# Fitting a minibinder to a HepT-like protein

The target is a HepT-like domain-containing protein from an unclassified member of Candidatus Latescibacteria. The sequence used here may be one domain of the full protein.

Target sequence: MDKFGEMVKALSEELAAMDALRGELTSLRKAPYPGVYRAQGSVLHDFYTACERIFLRIAKDIDGDVPQGEHWHIELIKRMASERGDIRPEVISEDLARALRPYLGFRHVFRNIYGYELHPDRLRPLIERFDETFDGFQEEIQRFMVFLKQVLDEL

The binder starts as a 64-residue miniprotein that presents two helices to the target.

Starting binder: MANLSKKEKREAFRKGTREAVEAYHAAMERIEEEYGGEEQERRLDEALSDFFAAYWRLEKKYLQ

Folding the sequences together gives this model.
């Protein structure tokens, strides 16, 4: 029980913390300046990092194992978009999983280049799709948490 | 096969990851120009998979 209750609490806290990212990106779009691409990149990086933390917690605490191997990041998203036998429903829709993959790719790029190497044309589609992707992520994780809370209430 | 210092491994890793990023971006650009719809999505997923495979091999080779 306590581990399950702590998981629900941790997911709730992570979702609440993510709200700041939406506001930060909105402000950056409205006030362009020479360093804005680096700042925008940081928001996108933190967004996917938060998504991944949520997915890893679900994989560890509900599924009982975490994907391994050279493609584990991609396998994690695929797993979240699928039901897991009789353990849980899908965590996110296939459409959201597809929308998140470019953010995963960008996060690895962002971690491995200097800011002056950041390519605006790679950044722009992510910025343009961010609000929709962010809102979809929030909504679908909240829907999954309804499932978790129902399970917890039945214990 | 050379034994590399810690500094040389870090430099090789950085060079390799920069090359992998450039290859990934080039692949994405080509795919976006040549394909659309579901075929574009499938090819972009393949490019991402290839990028992570390259990155993973670089980590194993230079950061272990």
């Amino acid at each position: 029980m306590d581990k399950f209750g702590e998981m629900v609490k941790a997911l709730s806290e992570e979702l609440a913390a993510m709200d700041a990212l939406r506001g930060e990106l909105t402000s950056l779009r409205k006030a362009p300046y020479p360093g804005v691409y680096r700042a925008q990149g940081s928001v996108l990086h933190d967004f996917y990092t938060a998504c991944e933390r949520i997915f890893l917690r679900i994989a560890k605490d509900i599924d009982g194992d975490v994907p391994q191997g050279e493609h584990w990041h991609i396998e994690l998203i695929k797993r979240m978009a699928s039901e897991r036998g009789d353990i849980r429903p899908e965590v996110i829709s296939e459409d959201l999983a597809r929308a998140l993959r470019p953010y995963l790719g960008f996060r690895h790029v962002f971690r491995n280049i200097y800011g002056y190497e950041l390519h605006p044309d790679r950044l722009r589609p992510l910025i343009e799709r961010f609000d929709e992707t962010f809102d979809g992520f929030q909504e679908e994780i909240q829907r999954f948490m309804v499932f978790l809370k129902q399970v917890l209430d039945e214990l | 096969m050379a034994n590399l210092s810690k500094k040389e491994k870090r430099e090789a890793f950085r060079k390799g990851t920069r090359e992998a990023v450039e290859a990934y971006h080039a692949a994405m650009e080509r795919i976006e120009e040549e394909y659309g719809g579901e075929e574009q999505e499938r090819r972009l997923d393949e490019a991402l998979s290839d990028f992570f495979a390259a990155y993973w091999r670089l980590e194993k080779k230079y950061l272990q």

The site on the target combines helices and loops. One part runs from the loop at Gly69, Glu70 and His71 into a helix carrying His73 and Ile74. Another follows a helical face through Arg98, Arg101, Leu104, Gly105, His108, Val109 and Asn112 to a loop containing Ile113 and Tyr114. Arg122 lies on a further helical stretch.

All structures and binding outcomes here are predictions drawn from modeled interfaces, not measurements. Each step makes one or more replacements in the reference, the best binder so far, and is judged against it.

## Step 1: F52D

The replacement F52D is expected to enhance affinity. On the binder's second helix, Phe52 rests against the target's His73, Ile74, Leu104 and His108. Asp52 gives up Leu104 but forms hydrogen bonds to both histidines and to the target backbone at His73 and Ile74.

Backbone NH groups near the start of a helix often lack partners, and a short carboxylate suits them well. The gain probably comes from satisfying polar groups that the aromatic ring could only cover. This variant becomes the reference.

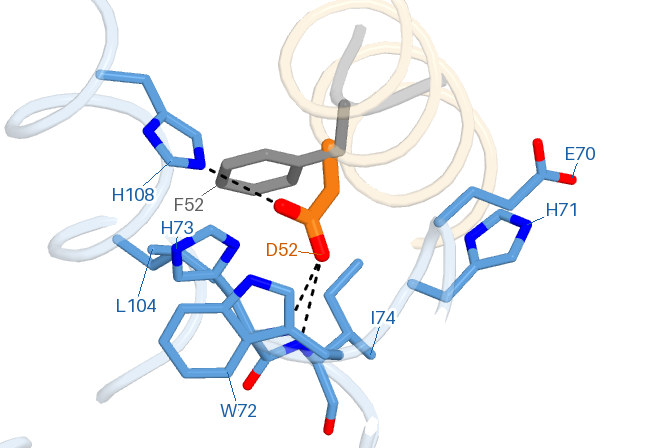
F52D is shown near the target's His73, Ile74 and His108, with the old side chain in gray, the new one in orange and target residues in blue. In every panel, a dashed line is a polar contact in that particular model; a bond that most other predictions lack is treated as absent in the text.

## Step 2: E29D + A53G + Y55M

With E29D + A53G + Y55M, the binder is more likely to bind, by the model. On the first helix, Glu29 only grazes the target's Arg122, whereas Asp29 forms a salt bridge with it. On the second, Gly53 keeps the backbone hydrogen bond that Ala53 makes to the target's Glu70. Flexible Met55 lies against the target's His108 and Asn112, where Tyr55 meets only His108.

The salt bridge and the methionine's fit are both plausible contributors, but their effects cannot be separated. All three replacements are carried forward.

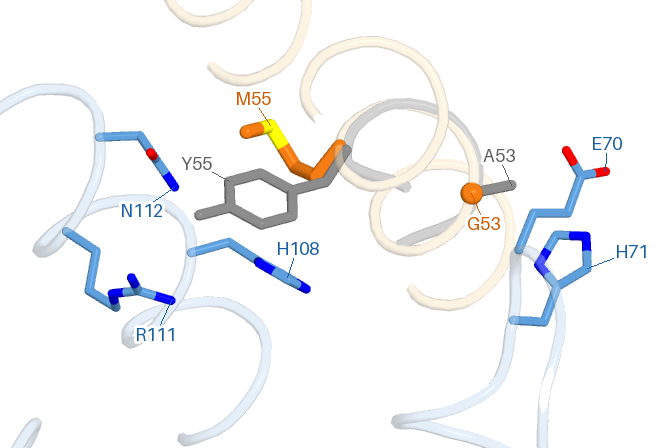
Y55M and A53G are shown with the target's Glu70, His108 and Asn112.

## Step 3: L48W

L48W is expected to reduce affinity sharply. Leu48, on the binder's second helix, nestles among the target's Ile74, Arg101 and Leu104. Trp48 retains only Arg101, and the backbone hydrogen bond between binder Gly53 and target Glu70 disappears. The indole ring seems too large for this recess and may disturb how the helix sits. The reference keeps leucine.

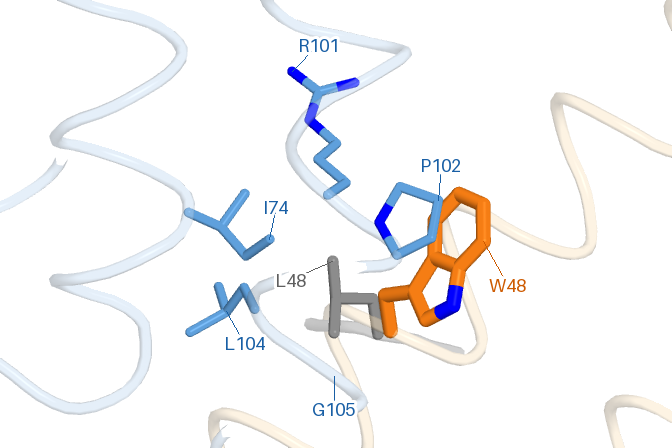
L48W is shown with the target's Ile74, Arg101 and Leu104.

## Step 4: T17I

By the model, T17I leaves the binder about as likely to bind as before. Threonine and isoleucine at this first-helix position both touch the target's Asn112, although the binder's Phe13 and Met55 lose touch with that residue in the variant. Extra hydrophobic surface apparently earns little beside a polar amide. The reference is unchanged.

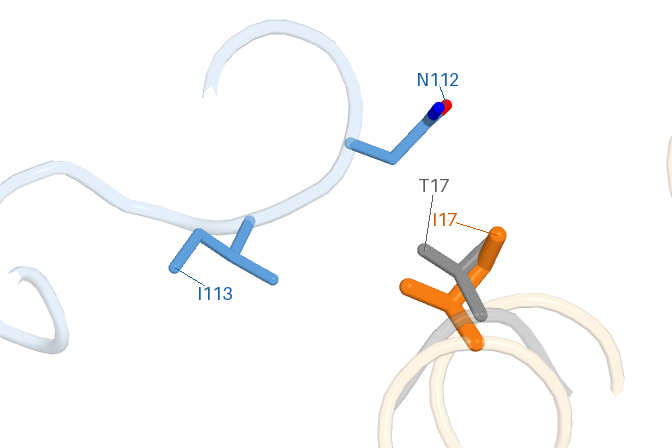
T17I is shown beside the target's Asn112 and Ile113.

## Step 5: R14S

No appreciable change in predicted affinity follows from R14S. Arg14, on the binder's first helix, hydrogen-bonds to the target's Tyr114 in the starting design, but it has no persistent partner in the current reference. Ser14 merely brushes Tyr114. The position appears peripheral, with little to lose by shortening, and the replacement is not kept.

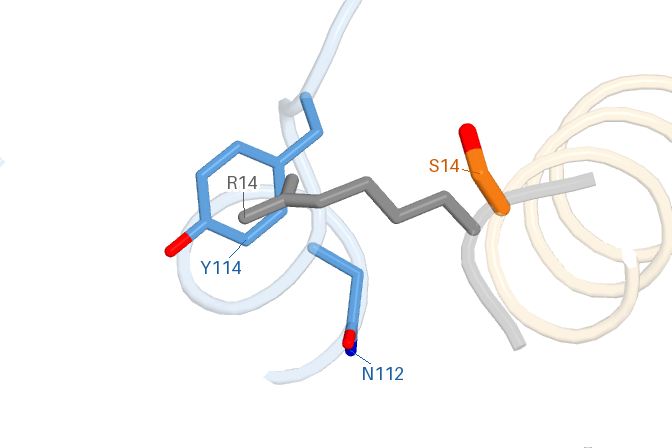
R14S is shown near the target's Asn112 and Tyr114.

## Step 6: F51Y

F51Y makes the binder much less likely to bind, by the model. Phe51, on the second helix, covers the target's Gly105, His108 and Val109. Tyr51 loses Val109, and the binder's Tyr24 loses Gly105.

Glycine leaves a shallow hollow in a helix surface, which a flat ring can fill closely. The added hydroxyl may crowd this space, or become buried without a partner. The reference retains Phe51.

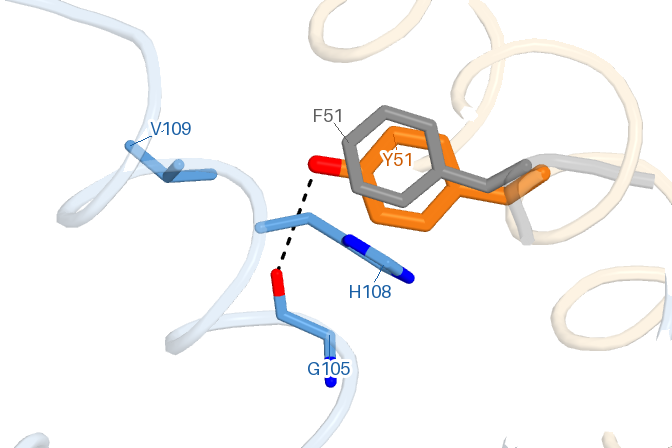
F51Y is shown against the target's Gly105, His108 and Val109.

## Step 7: D29N + E41G + F51D

A large drop in affinity is expected from D29N + E41G + F51D. Binder Asn29 holds the target's Arg122 by a hydrogen bond in place of a salt bridge, while Gly41 gives up the salt bridge from Glu41 to the target's Arg98. Binder Asp51 leaves Gly105 and Val109 and scarcely reaches His108.

Given step 6, losing the phenyl ring is a likely cause, although the lost charge pairs could also matter. The set is discarded.

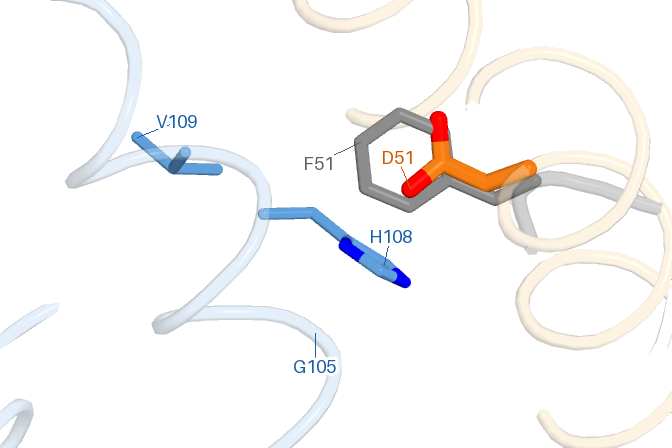
F51D is shown with the target's Gly105, His108 and Val109.

## Step 8: T17A

The model rates the binder as more likely to bind with T17A. Ala17 touches the target's Asn112 just as Thr17 does. Elsewhere, binder Arg57 gains contact with target Glu70, while some contacts lapse, including that of binder Leu48 with target Ile74.

These shifts do not clearly explain the gain. Alanine favors a helix more than the beta-branched threonine and isoleucine do, and its small size may allow a closer approach. Ala17 enters the reference.

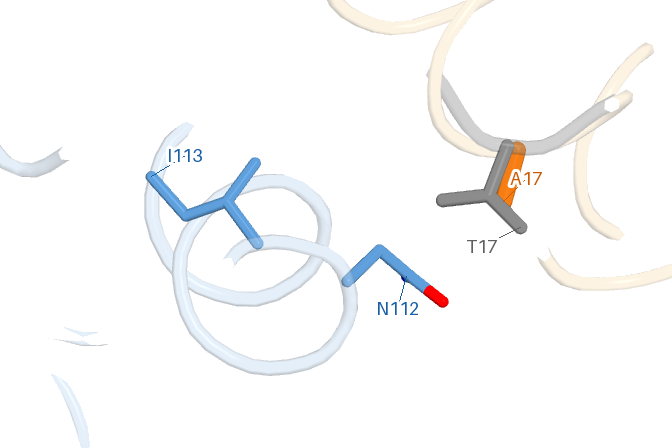
T17A is shown beside the target's Asn112 and Ile113.

## Step 9: R18W + E41G + R57F

Together, R18W + E41G + R57F are expected to reduce affinity greatly. Binder Arg18 has no regular partner, and Trp18 makes only glancing contact with the target's Glu117. Gly41 removes what is by now a faint contact with the target's Arg98. Phe57 still lies against the target's Glu70 but cannot form the salt bridge that Arg57 does.

The lost charge pair, a largely exposed tryptophan and a helix-weakening glycine could each contribute. The reference stands.

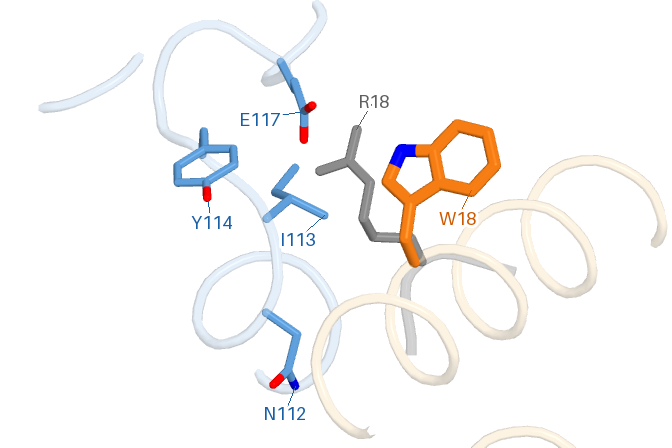
R18W is shown near the target's Ile113, Tyr114 and Glu117.

## Step 10: L48Y + D52N + M55Q + R57K

The combination L48Y + D52N + M55Q + R57K is far less likely to bind, by the model. No reliable arrangement of the complex emerges, so only the old contacts can be described. Binder Leu48 meets target Arg101 and Leu104, Asp52 bonds to His73 and His108, Met55 leans on His108, and Arg57 pairs with Glu70.

A large ring at position 48 recalls step 3, and asparagine removes the charge introduced in step 1, but neither can be singled out. None of the replacements is kept.

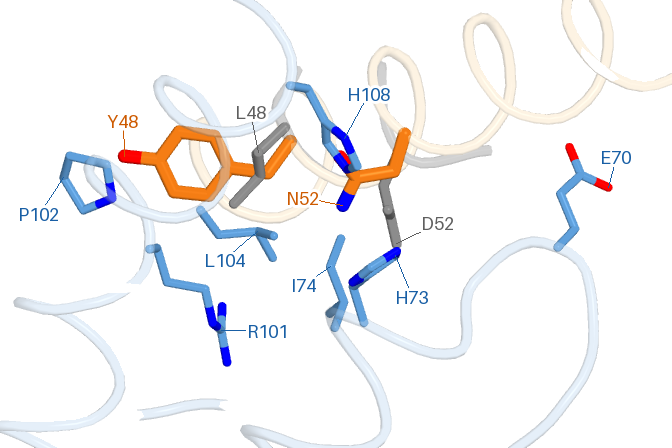
D52N and L48Y are shown with the target's His73, Ile74, Arg101, Leu104 and His108.

## Step 11: L48K

On its own, L48K is expected to reduce affinity severely, and the model again cannot place the binder with confidence. Leu48 sits against the target's Leu104 and Arg101. Lysine would bring a positive charge into this partly nonpolar recess, next to an arginine. Repulsion and the cost of burying that charge are plausible reasons for the loss. Leucine stays.

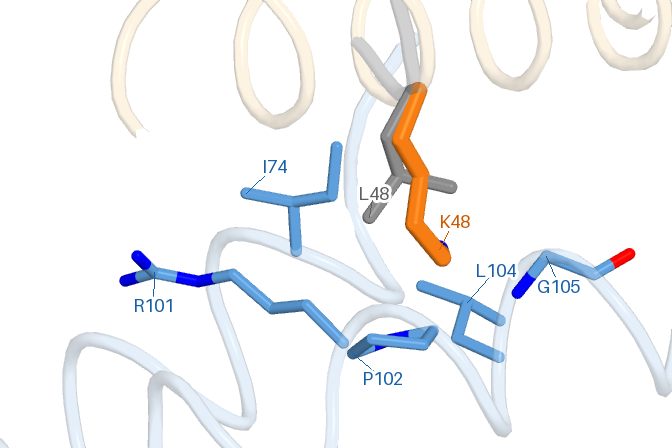
L48K, laid onto the earlier design's pose, is shown with the target's Ile74, Arg101 and Leu104.

## Step 12: L48A

L48A leaves the binder less likely to bind, by the model, though the loss is milder than with tryptophan or lysine. Ala48 no longer reaches the target's Leu104 and only skims Ile74 and Arg101. A methyl group probably underfills the recess, which suggests a lower as well as an upper limit on size. The reference is retained.

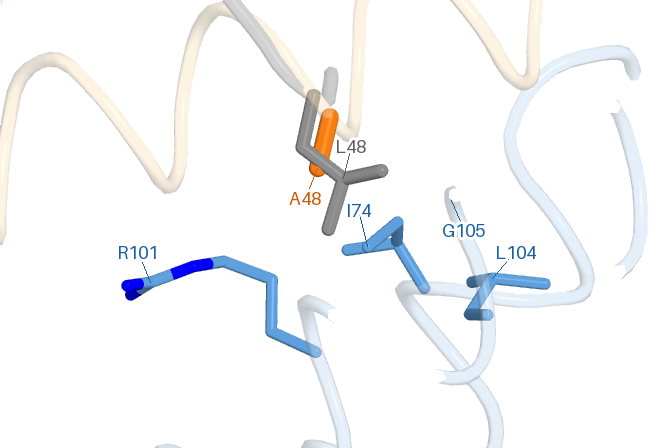
L48A is shown with the target's Ile74, Arg101 and Leu104.

## Step 13: H25W + F51L + W56Y

Lower affinity is expected for H25W + F51L + W56Y. Binder Trp25 meets the same target residues as His25, namely Val109 and Arg122. Leu51 keeps His108 but loses Gly105 and Val109. Tyr56 stays against the target's Gly69 and Glu70 and adds Trp72, yet lacks the hydrogen bond from Trp56 to the Gly69 backbone.

Either the poorer coverage at position 51 or the missing hydrogen bond could account for the decline. These replacements are dropped.

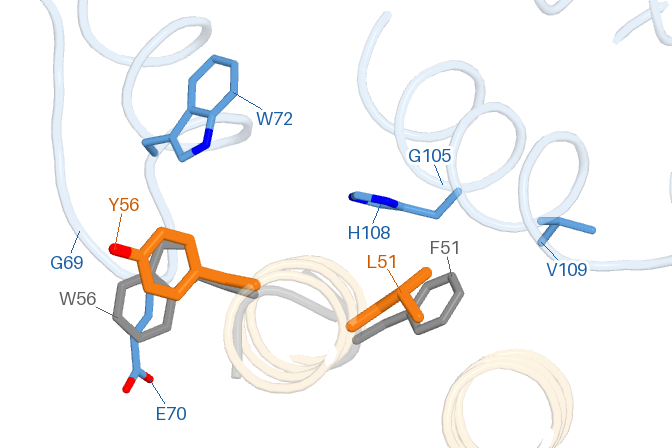
W56Y and F51L are shown with the target's Gly69, Glu70, Trp72, Gly105, His108 and Val109.

## Step 14: F13M + R18L + D29M + R57K

By the model, F13M + R18L + D29M + R57K makes binding much less likely. Binder Met13, like Phe13, hardly reaches the target's Asn112. Leu18 gains contact with the target's Ile113 and Tyr116, and Lys57 preserves the salt bridge to Glu70. Met29, however, forfeits the salt bridge to Arg122, while binder His25 loses target Val109 and binder Asp52 no longer nestles against Ile74.

The lost charge pair is a reasonable suspect, though it is not tested alone. Whatever Leu18 adds does not compensate, and the reference stays as it is.

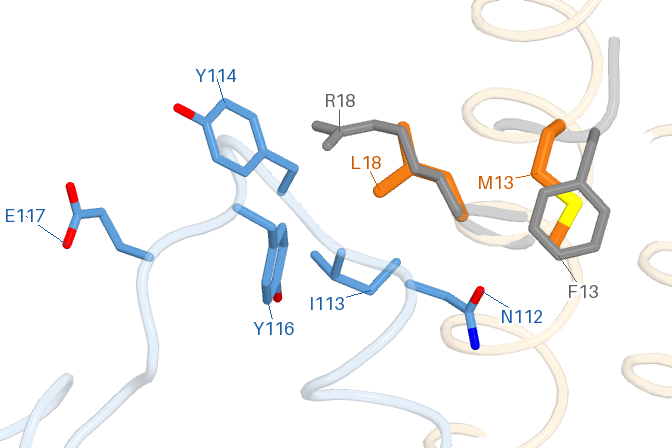
R18L and F13M are shown with the target's Asn112, Ile113 and Tyr116.

## Step 15: R10E + M28Q + E32R + L48V

R10E + M28Q + E32R + L48V is expected to enhance affinity. Binder position 10 stays clear of the target, Gln28 just reaches the target's Arg122, and Arg32 places a like charge near that arginine, which would ordinarily be unfavorable. Val48 preserves leucine's contacts with the target's Arg101 and Leu104. Nearby, the binder's Asp45 and Ser49 gain hydrogen bonds to Arg101.

Valine may fill the recess while leaving Arg101 room to make these bonds, but the gain belongs to the set as a whole. All four replacements join the reference.

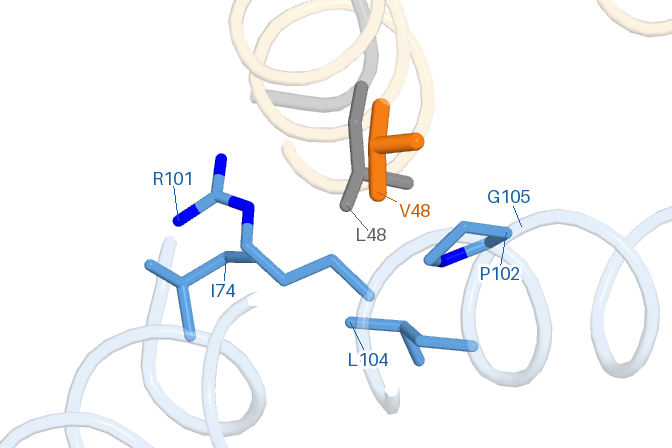
L48V is shown with the target's Ile74, Arg101 and Leu104.

## Step 16: A17S

Expected affinity is essentially unchanged by A17S. Binder Ser17 touches the target's Asn112 as alanine does, and its hydroxyl adds no hydrogen bond to the target. Since serine is a weaker helix former, small size may be the better explanation for step 8. The reference keeps Ala17.

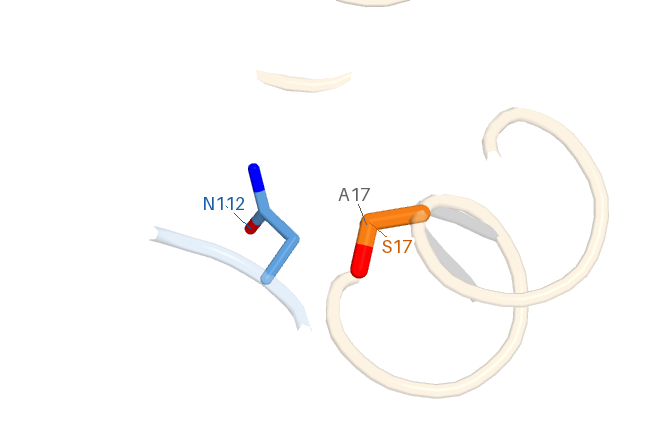
A17S is shown beside the target's Asn112.

## The resulting design

The best design is the reference from step 15, which carries R10E + T17A + M28Q + E29D + E32R + L48V + F52D + A53G + Y55M. Its interface is modeled with confidence, and it is predicted to be far more likely to bind than the starting design.

Final binder: MANLSKKEKEEAFRKGAREAVEAYHAAQDRIREEYGGEEQERRLDEAVSDFDGAMWRLEKKYLQ

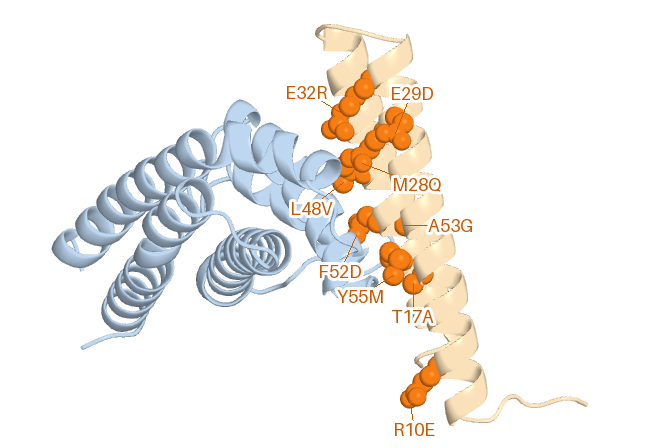
The final complex is shown with the target in pale blue, the binder in pale orange and the side chains that differ from the start as orange spheres.

## What the target asks of a binder

The predictions favor an interface centered on binder positions 48, 51 and 52. Position 52 suits aspartate, which hydrogen-bonds to the target's His73 and His108. Position 51 suits phenylalanine, spread over the target's Gly105, His108 and Val109. Position 48 suits a medium aliphatic side chain, valine or leucine, against the target's Arg101 and Leu104. On the first helix, a small residue at position 17 is favored opposite the target's Asn112.

Around this center, the best model pairs binder Asp29 with target Arg122, Asp45 with Arg98 and Arg101, and Arg57 with Glu70. Binder Trp56 bonds to the target's Gly69 backbone, and binder Val21, Tyr24 and His25 surround the target's Val109. None of these is tested alone, so their individual value is less certain.

The predictions argue most clearly against tryptophan, lysine or alanine at position 48 and tyrosine at position 51. Combinations that remove the flanking salt bridges also fare poorly, and added hydrophobic bulk at positions 17 and 18 shows no modeled benefit.